Designing a minibinder against a ubiquitin-like protein from Rhamnaceae

The target, a ubiquitin-like domain-containing protein from Rhamnaceae or possibly one domain of it, has the sequence: MDSPSQEPKVIEVTIDWIGAPCSYKIKTSATVRELKKMIKDEFIIGIPVKKQDLEYNGEWLQDEAKLEDYGIDTDVDINLVRKIDLWIVKDKDEMSTYLMLVNETITVAKLKEIIAEQFGESNISWLRDNRNDIPLEDHMTLSHYGITENSEVKYFSD

The starting design is a helical minibinder of 63 residues: NSLLYLLKIGNFDAIIAAIPSMTEDEAKELLEAMTIDDKEEMIKKMTPEEFQTLKEVLEGKIN

A model of the two together, with the target as the first chain:
């Protein structure tokens, strides 16, 4: 016996990146990856799929899941956070440079935590902008210092 | 063109002021030339009304 026809609903999803809402019509049965491709293809946002983090109701949306799997079955607002590539350089270790993908809104303190965890360091004493050797303060964001895509950040661990 | 020059020197205030008179093709050309960092800086300077105007220009609804 067939269930009653269940057409996937077409809803309007509003993507909020930096306070600039852009809306898209999409089926609730669509995957998160399909939504990210729509965002990538439009002129205003155009962030590559692999550099998009989408957040809804405290959850980071996974590419392979459907919107309906998160309870998205009516018009909703979704937050978009851009990820950036950073080059992480260990002070006084001239050949140790590693690429890290982080949210562009990351604080210096959080970046220290990620570096310590990733590289097995017990403590990160400081971070500096590798271009100009300016020390980075824990409570500030990288964006405050103009640190963006492909920037180099130097760290010291004692 | 003058929009691409304004972008090159980073005069986002002038770019934003020009939005209501852009054609769809001019707006697309500008946005294609912008990095995501350029877009972020421009968007942060815009009012909601200016942003709505840009969307309408891109849809071909004005100019």
């Amino acid at each position: 016996m067939d269930s009653p026809s269940q057409e996937p609903k077409v809803i309007e999803v509003t993507i909020d990146w930096i306070g600039a809402p852009c809306s898209y019509k999409i089926k609730t049965s669509a995957t998160v990856r399909e939504l990210k491709k729509m965002i990538k293809d439009e002129f205003i946002i155009g962030i590559p799929v692999k550099k998009q983090d989408l957040e809804y109701n405290g959850e980071w949306l996974q590419d392979e899941a459907k919107l309906e799997d998160y309870g998205i079955d009516t018009d909703v607002d979704i937050n978009l956070v851009r990820k950036i590539d950073l080059w992480i350089v260990k002070d006084k270790d001239e050949m140790s440079t590693y690429l890290m993908l982080v949210n562009e809104t990351i604080t210096v303190a959080k970046l220290k935590e990620i570096i310590a965890e990733q590289f097995g360091e017990s403590n990160i004493s400081w971070l500096r902008d590798n271009r100009n050797d300016i020390p980075l303060e824990d409570h500030m964001t990288l964006s405050h210092y103009g640190i963006t895509e492909n920037s180099e950040v130097k760290y010291f661990s004692d | 063109n003058s929009l691409l020059y304004l972008l090159k020197i980073g005069n986002f205030d002038a770019i934003i002021a020009a939005i209501p008179s852009m054609t769809e093709d001019e707006a697309k050309e500008l946005l294609e030339a912008m990095t995501i960092d350029d877009k972020e800086e421009m968007i942060k300077k815009m009012t909601p009304e200016e942003f709505q105007t840009l969307k309408e220009v891109l849809e071909g609804k004005i100019n």

The site on the target combines strand residues Trp17, Ala20, Pro21, Cys22 and Arg82 with loop residues Ile18, Phe43 through Pro48, Glu104, Thr148 and Glu149. It is largely hydrophobic, with Arg82 offering a positive charge, and the binder meets it with helices 3, 4 and 5. All structures and binding outcomes here are computed predictions, and none comes from an experiment.

Every change is in the binder. Each candidate is built on and compared with the current lead, initially the starting design.

The first candidate combines p.Glu32Tyr and p.Leu58His. Glu32 in helix 3 rests against target Phe43, and Leu58 in helix 5 against target Ile44. Binding probably deteriorates sharply, and no reliable pose emerges. Polar histidine may suit the isoleucine poorly, or tyrosine may be too bulky.

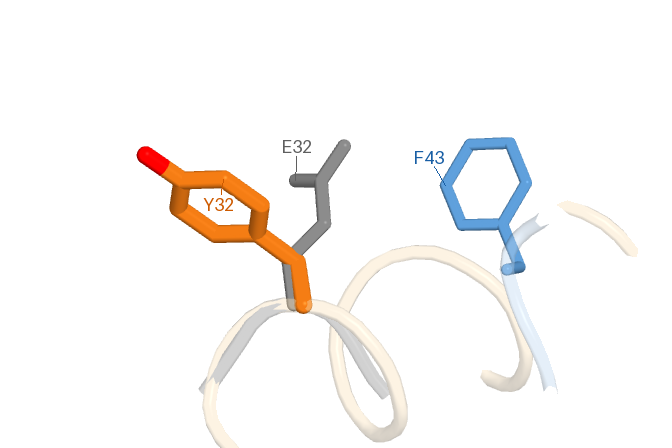
The p.Glu32Tyr change near target Phe43, laid onto the earlier pose, with the old side chain gray, the new one orange and target residues blue. Only one of the repeated predictions is pictured each time, with dashes for its possible hydrogen bonds; some don't hold up in repeat predictions, and the text doesn't count them.

Next come p.Glu32Lys, again beside target Phe43, and p.Lys44Arg in helix 4, where lysine only grazes target Ile18. Modeling suggests that the binder gains affinity, and this becomes the current lead. Lys32 keeps the Phe43 contact, while Arg44 now lies against Ile18. Arginine's longer reach may help, though either change could be responsible.

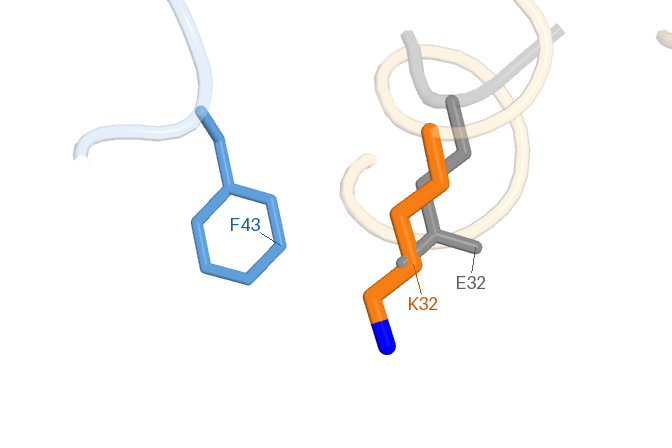
The p.Glu32Lys change beside target Phe43.

Another candidate pairs p.Glu40Asp with p.Phe51Leu. Glu40 in helix 4 touches target Trp17 and Ile18 and forms a salt bridge with target Arg82, despite the like charge of target Glu104 nearby. Phe51 in helix 5 covers target Ala20, Pro21, Cys22 and Ile44. This mutant should bind far less avidly, and its placement is uncertain. Both replacements keep the general chemistry but are smaller, so reach and surface coverage may matter.

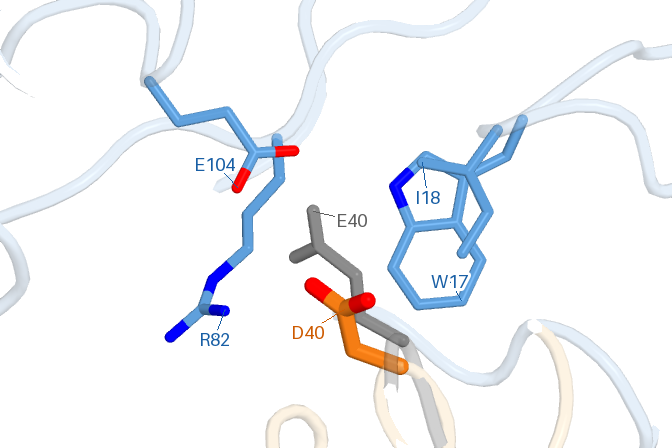
The p.Glu40Asp change with target Trp17, Ile18, Arg82 and Glu104.

In helix 4, p.Asp37Gln replaces another salt-bridge partner of target Arg82, and p.Arg44Phe replaces the arginine lying on target Ile18. Binding probably weakens greatly, with no dependable pose. Neutral glutamine cannot form the salt bridge, and a rigid ring may fit poorly where a flexible chain lay.

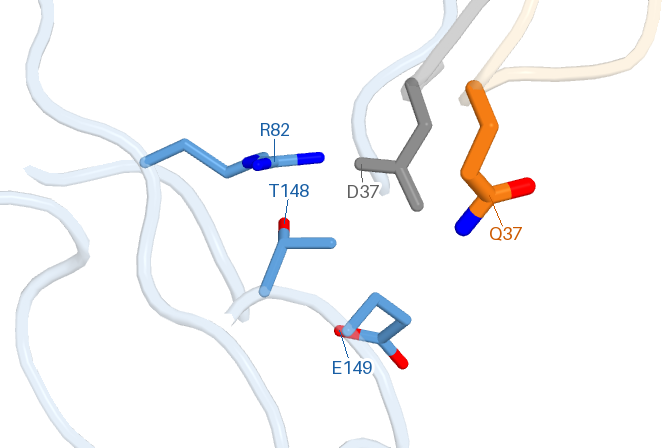
The p.Asp37Gln change with target Arg82, Thr148 and Glu149.

The changes p.Lys28Asp and p.Phe51Thr alter a helix 3 contact with target Phe43 and the ring covering target Ala20 to Cys22 and Ile44. Modeling suggests a large loss of affinity and leaves the pose unresolved. Both new side chains are short and polar, plausibly offering too little nonpolar surface.

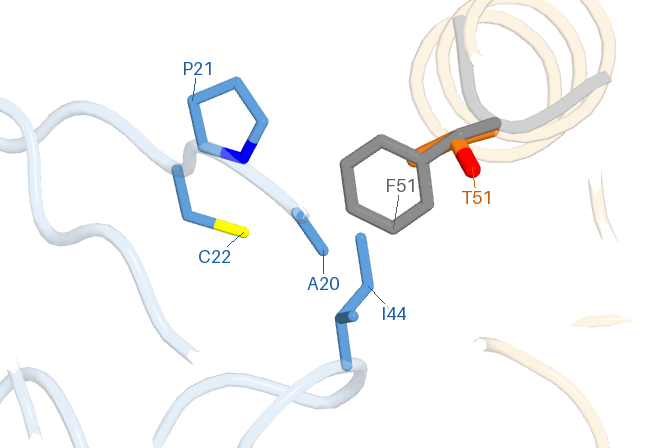
The p.Phe51Thr change, laid onto the earlier pose, with target Ala20, Pro21, Cys22 and Ile44.

The next candidate joins p.Lys39Glu to p.Arg44Phe. Lys39 in helix 4 hydrogen-bonds to the backbone of target Phe43 and leans on target Ile44, while Arg44 touches target Ile18. The mutant should bind much less avidly, and no trustworthy complex results. Glutamate cannot donate a hydrogen bond to a backbone carbonyl as lysine can, although Phe44 is also a suspect again.

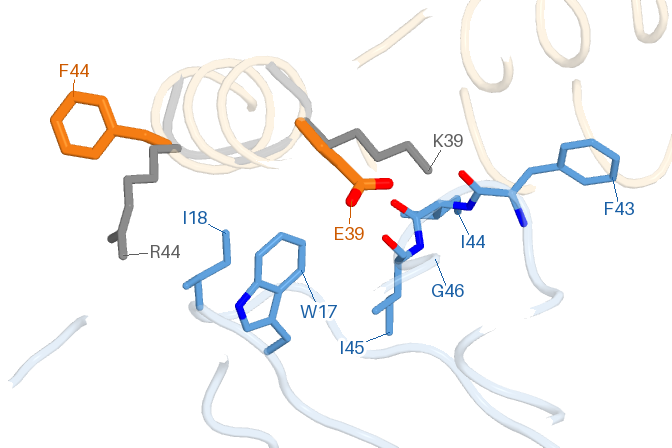
The p.Lys39Glu and p.Arg44Phe changes, laid onto the earlier pose, with target Trp17, Ile18 and Phe43 to Gly46.

Now p.Glu40Asp, at the bridge to target Arg82, accompanies p.Lys55His in helix 5, where lysine hydrogen-bonds to the backbone of target Pro21. Binding probably deteriorates severely, and the pose is again uncertain. Either shorter side chain may fall short of its partner.

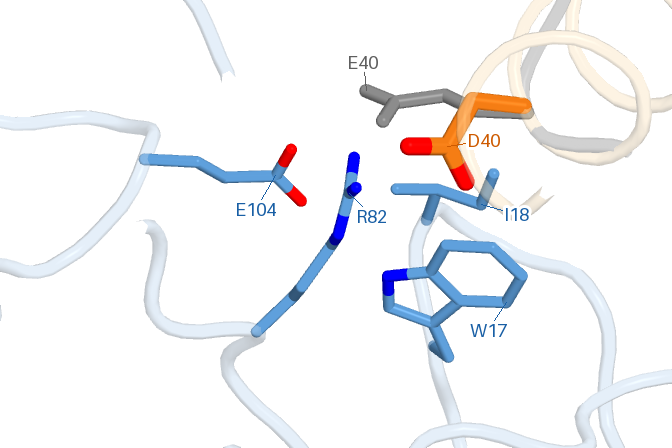
The p.Glu40Asp change, laid onto the earlier pose, with target Trp17, Ile18, Arg82 and Glu104.

The pair p.Glu40Arg and p.Ile43Leu alters two helix 4 residues that touch target Trp17 and Ile18. Modeled affinity drops steeply, with no credible placement. Arginine could complement target Glu104, but it would face target Arg82 with a like charge, which may matter more. Leucine's different branching could also disturb the fit.

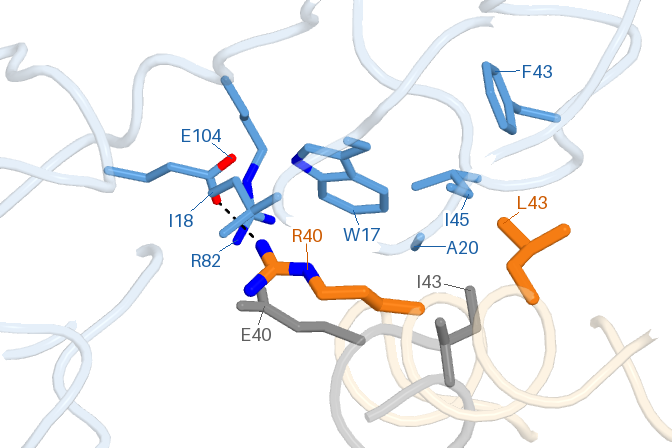
The p.Glu40Arg and p.Ile43Leu changes amid target residues including Trp17, Ile18, Arg82 and Glu104.

With p.Leu31Arg and p.Lys55Asn, the changes fall on a helix 3 leucine against target Phe43 and the lysine bonded to target Pro21. This mutant should bind far less avidly, and its pose cannot be established. Arginine brings charge to a hydrophobic contact, and asparagine may be too short to reach the backbone.

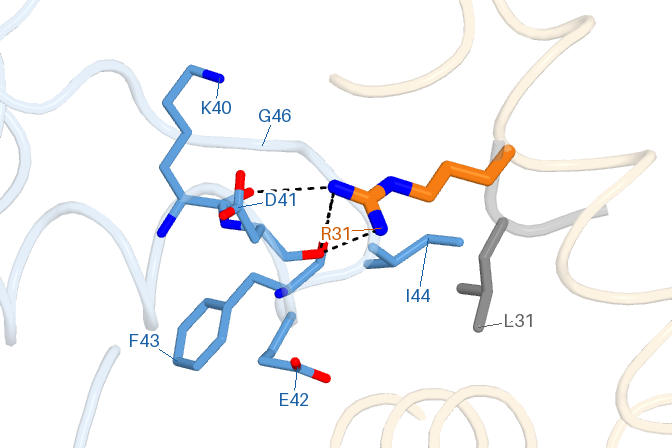
The p.Leu31Arg change with target Lys40 to Ile44 and Gly46.

Next, p.Glu40Ile replaces the glutamate bridging to target Arg82, and p.Arg44Lys restores the original residue near target Ile18. Binding probably suffers greatly. Ile40 still touches target Trp17 and Ile18 but forms no salt bridge, and Lys44 makes no lasting contact. Since the starting design docks with Lys44, the missing bridge is the likelier main cause.

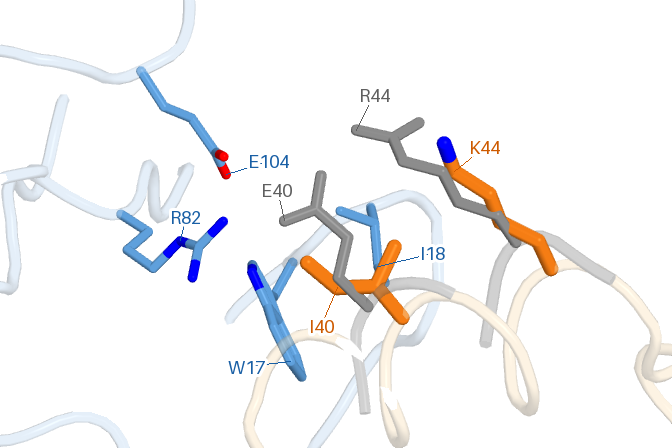
The p.Glu40Ile and p.Arg44Lys changes with target Trp17, Ile18, Arg82 and Glu104.

The changes p.Lys39Met and p.Lys55Leu replace the lysines that hydrogen-bond to the backbone at target Phe43 and Pro21. Modeling suggests that much affinity is lost, and yields no convincing pose. Both replacements can make nonpolar contacts, but neither has the amino group these bonds presumably need.

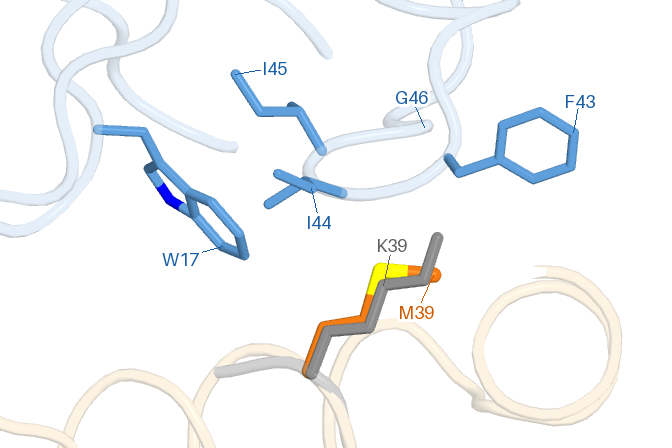
The p.Lys39Met change, laid onto the earlier pose, with target Trp17 and Phe43 to Gly46.

Another candidate carries p.Ile19Val, at a helix 2 position with no regular target contact, and p.Leu58Val, against target Ile44. It should bind more avidly, and it becomes the current lead. Val19 stays out of the interface, Val58 keeps the Ile44 contact, and binder Lys39 gains a hydrogen bond to the backbone of target Ile45. Smaller side chains may let the helices settle closer to this loop, though the two effects cannot be separated.

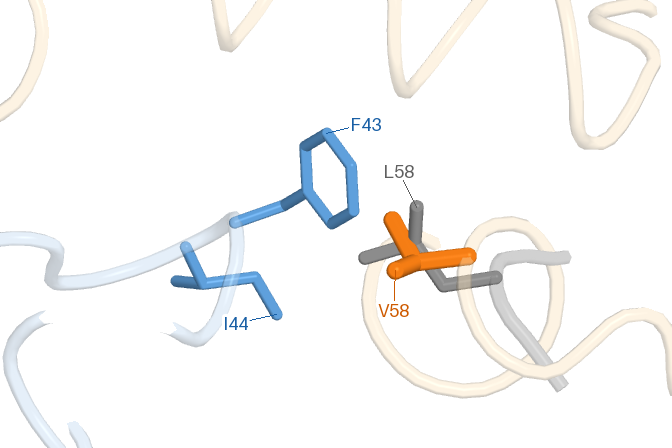
The p.Leu58Val change with target Phe43 and Ile44.

The pair p.Ala33Glu and p.Glu41Ala alters positions in helices 3 and 4 that lack steady contact with the target. Binding probably persists about unchanged, and the current lead stays. Neither new residue engages the target, which likely explains the tolerance.

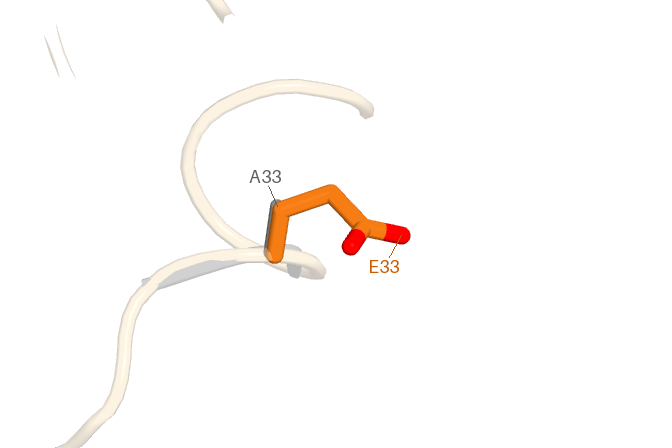
The p.Ala33Glu change, with no target residue close enough to draw.

Then come p.Leu31Tyr, where leucine now touches target Phe43 and Ile44, and p.Glu40Lys, at the bridge to target Arg82. Modeling suggests a large fall in affinity, without a reliable pose. Tyrosine may crowd the loop, and lysine would turn attraction to Arg82 into repulsion.

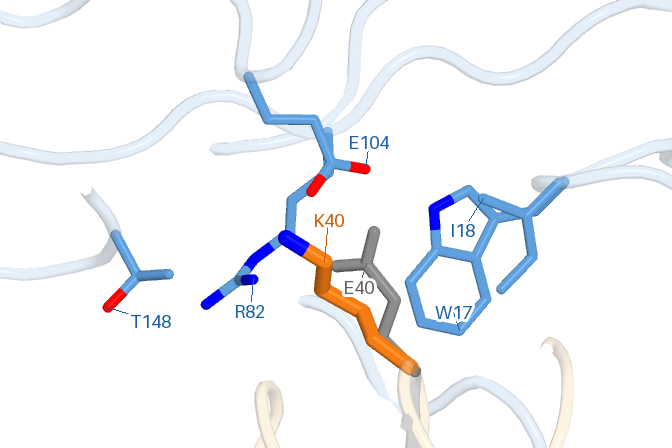
The p.Glu40Lys change, laid onto the earlier pose, with target Trp17, Ile18, Arg82, Glu104 and Thr148.

The changes p.Leu4Phe in helix 1 and p.Gln52Glu in helix 5 replace residues with no persistent target contact. This mutant should bind about as well as the current lead, which is retained. Phe4 remains outside the interface, and Glu52 only brushes target Pro21, apparently too lightly to matter.

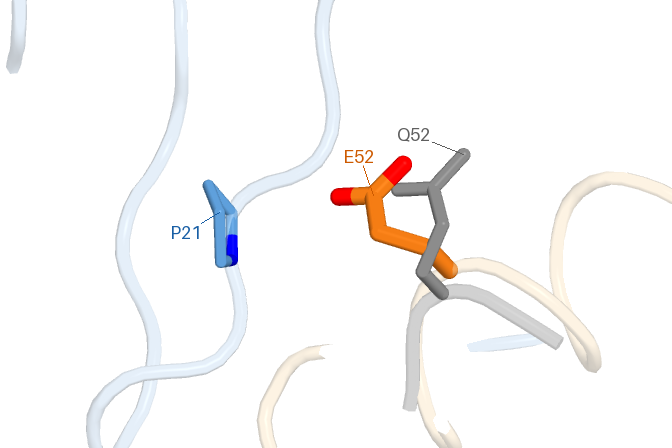
The p.Gln52Glu change near target Pro21.

The next candidate pairs p.Ile36Asp with p.Lys55Met. Ile36 in helix 4 nestles against target Trp17, Ile47 and Arg82, while Lys55 bonds to target Pro21 and touches target Ile44. Binding probably deteriorates markedly. The binder shifts, leaving Asp36 against target Ile45 and Met55 on target Ile44 without the hydrogen bond. Binder Lys39 and Ile43 gain contacts with that loop, but binder Lys28 and Leu31 lose theirs, and binder Arg44 approaches the like charge of target Arg82. A carboxylate likely suits the largely hydrophobic seat of Ile36 poorly, even with an arginine nearby.

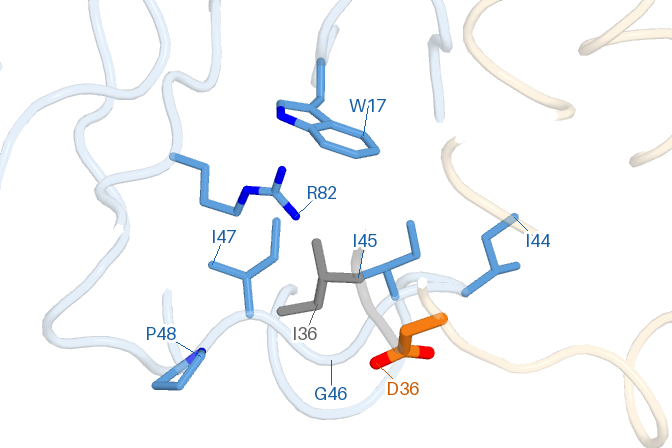
The p.Ile36Asp change with target Trp17, Ile44 to Pro48 and Arg82.

The changes p.Ile43Val and p.Phe51Tyr alter the isoleucine on target Trp17 and Ile18 and the ring on target Ala20 to Cys22 and Ile44. Modeled affinity falls a long way, and no pose is dependable. Valine may leave a gap, or tyrosine's hydroxyl may find no room.

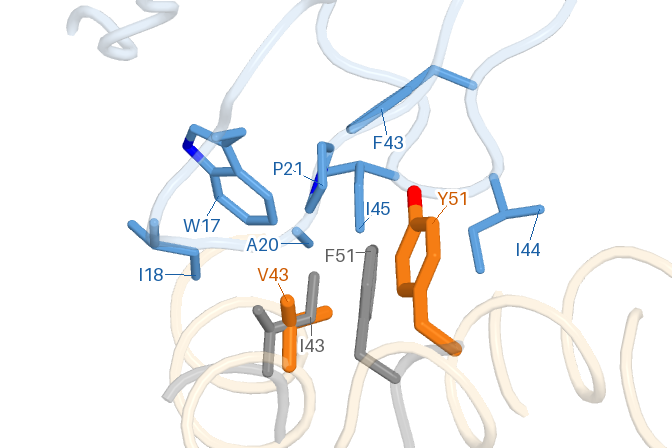
The p.Ile43Val and p.Phe51Tyr changes amid target residues including Trp17, Ile18, Ala20, Pro21 and Ile44.

The best design overall carries p.Ile19Val, p.Glu32Lys, p.Lys44Arg and p.Leu58Val. It is predicted to bind better than the starting design, with a confidently modeled interface, and its sequence is: NSLLYLLKIGNFDAIIAAVPSMTEDEAKELLKAMTIDDKEEMIRKMTPEEFQTLKEVVEGKIN

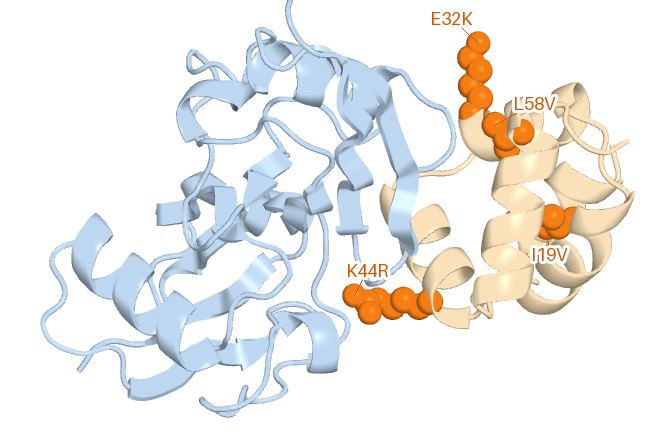
The whole final complex, with the target pale blue, the binder pale orange and side chains that differ from the start as orange spheres.

Because the changes come in pairs, each position's preference is an inference. The predictions favor a closely fitted hydrophobic center, with binder Ile36 and Ile43 on target Trp17 and its neighbors, and binder Phe51 across target Ala20 to Cys22 and Ile44. Binder Leu31, Val58 and Lys28 supply further contact with target Phe43 or Ile44, and binder Arg44 covers target Ile18.

Around this center, the predictions favor acids at binder positions 37 and 40 facing target Arg82, specifically glutamate at 40, and lysines at binder positions 39 and 55 bonding to the target backbone. They disfavor removing or reversing those charges and adding charge at binder positions 31 or 36. Even conservative swaps at binder positions 40, 43 and 51 appear risky, whereas binder positions 4, 33, 41 and 52, outside the main interface, appear to leave room for variation.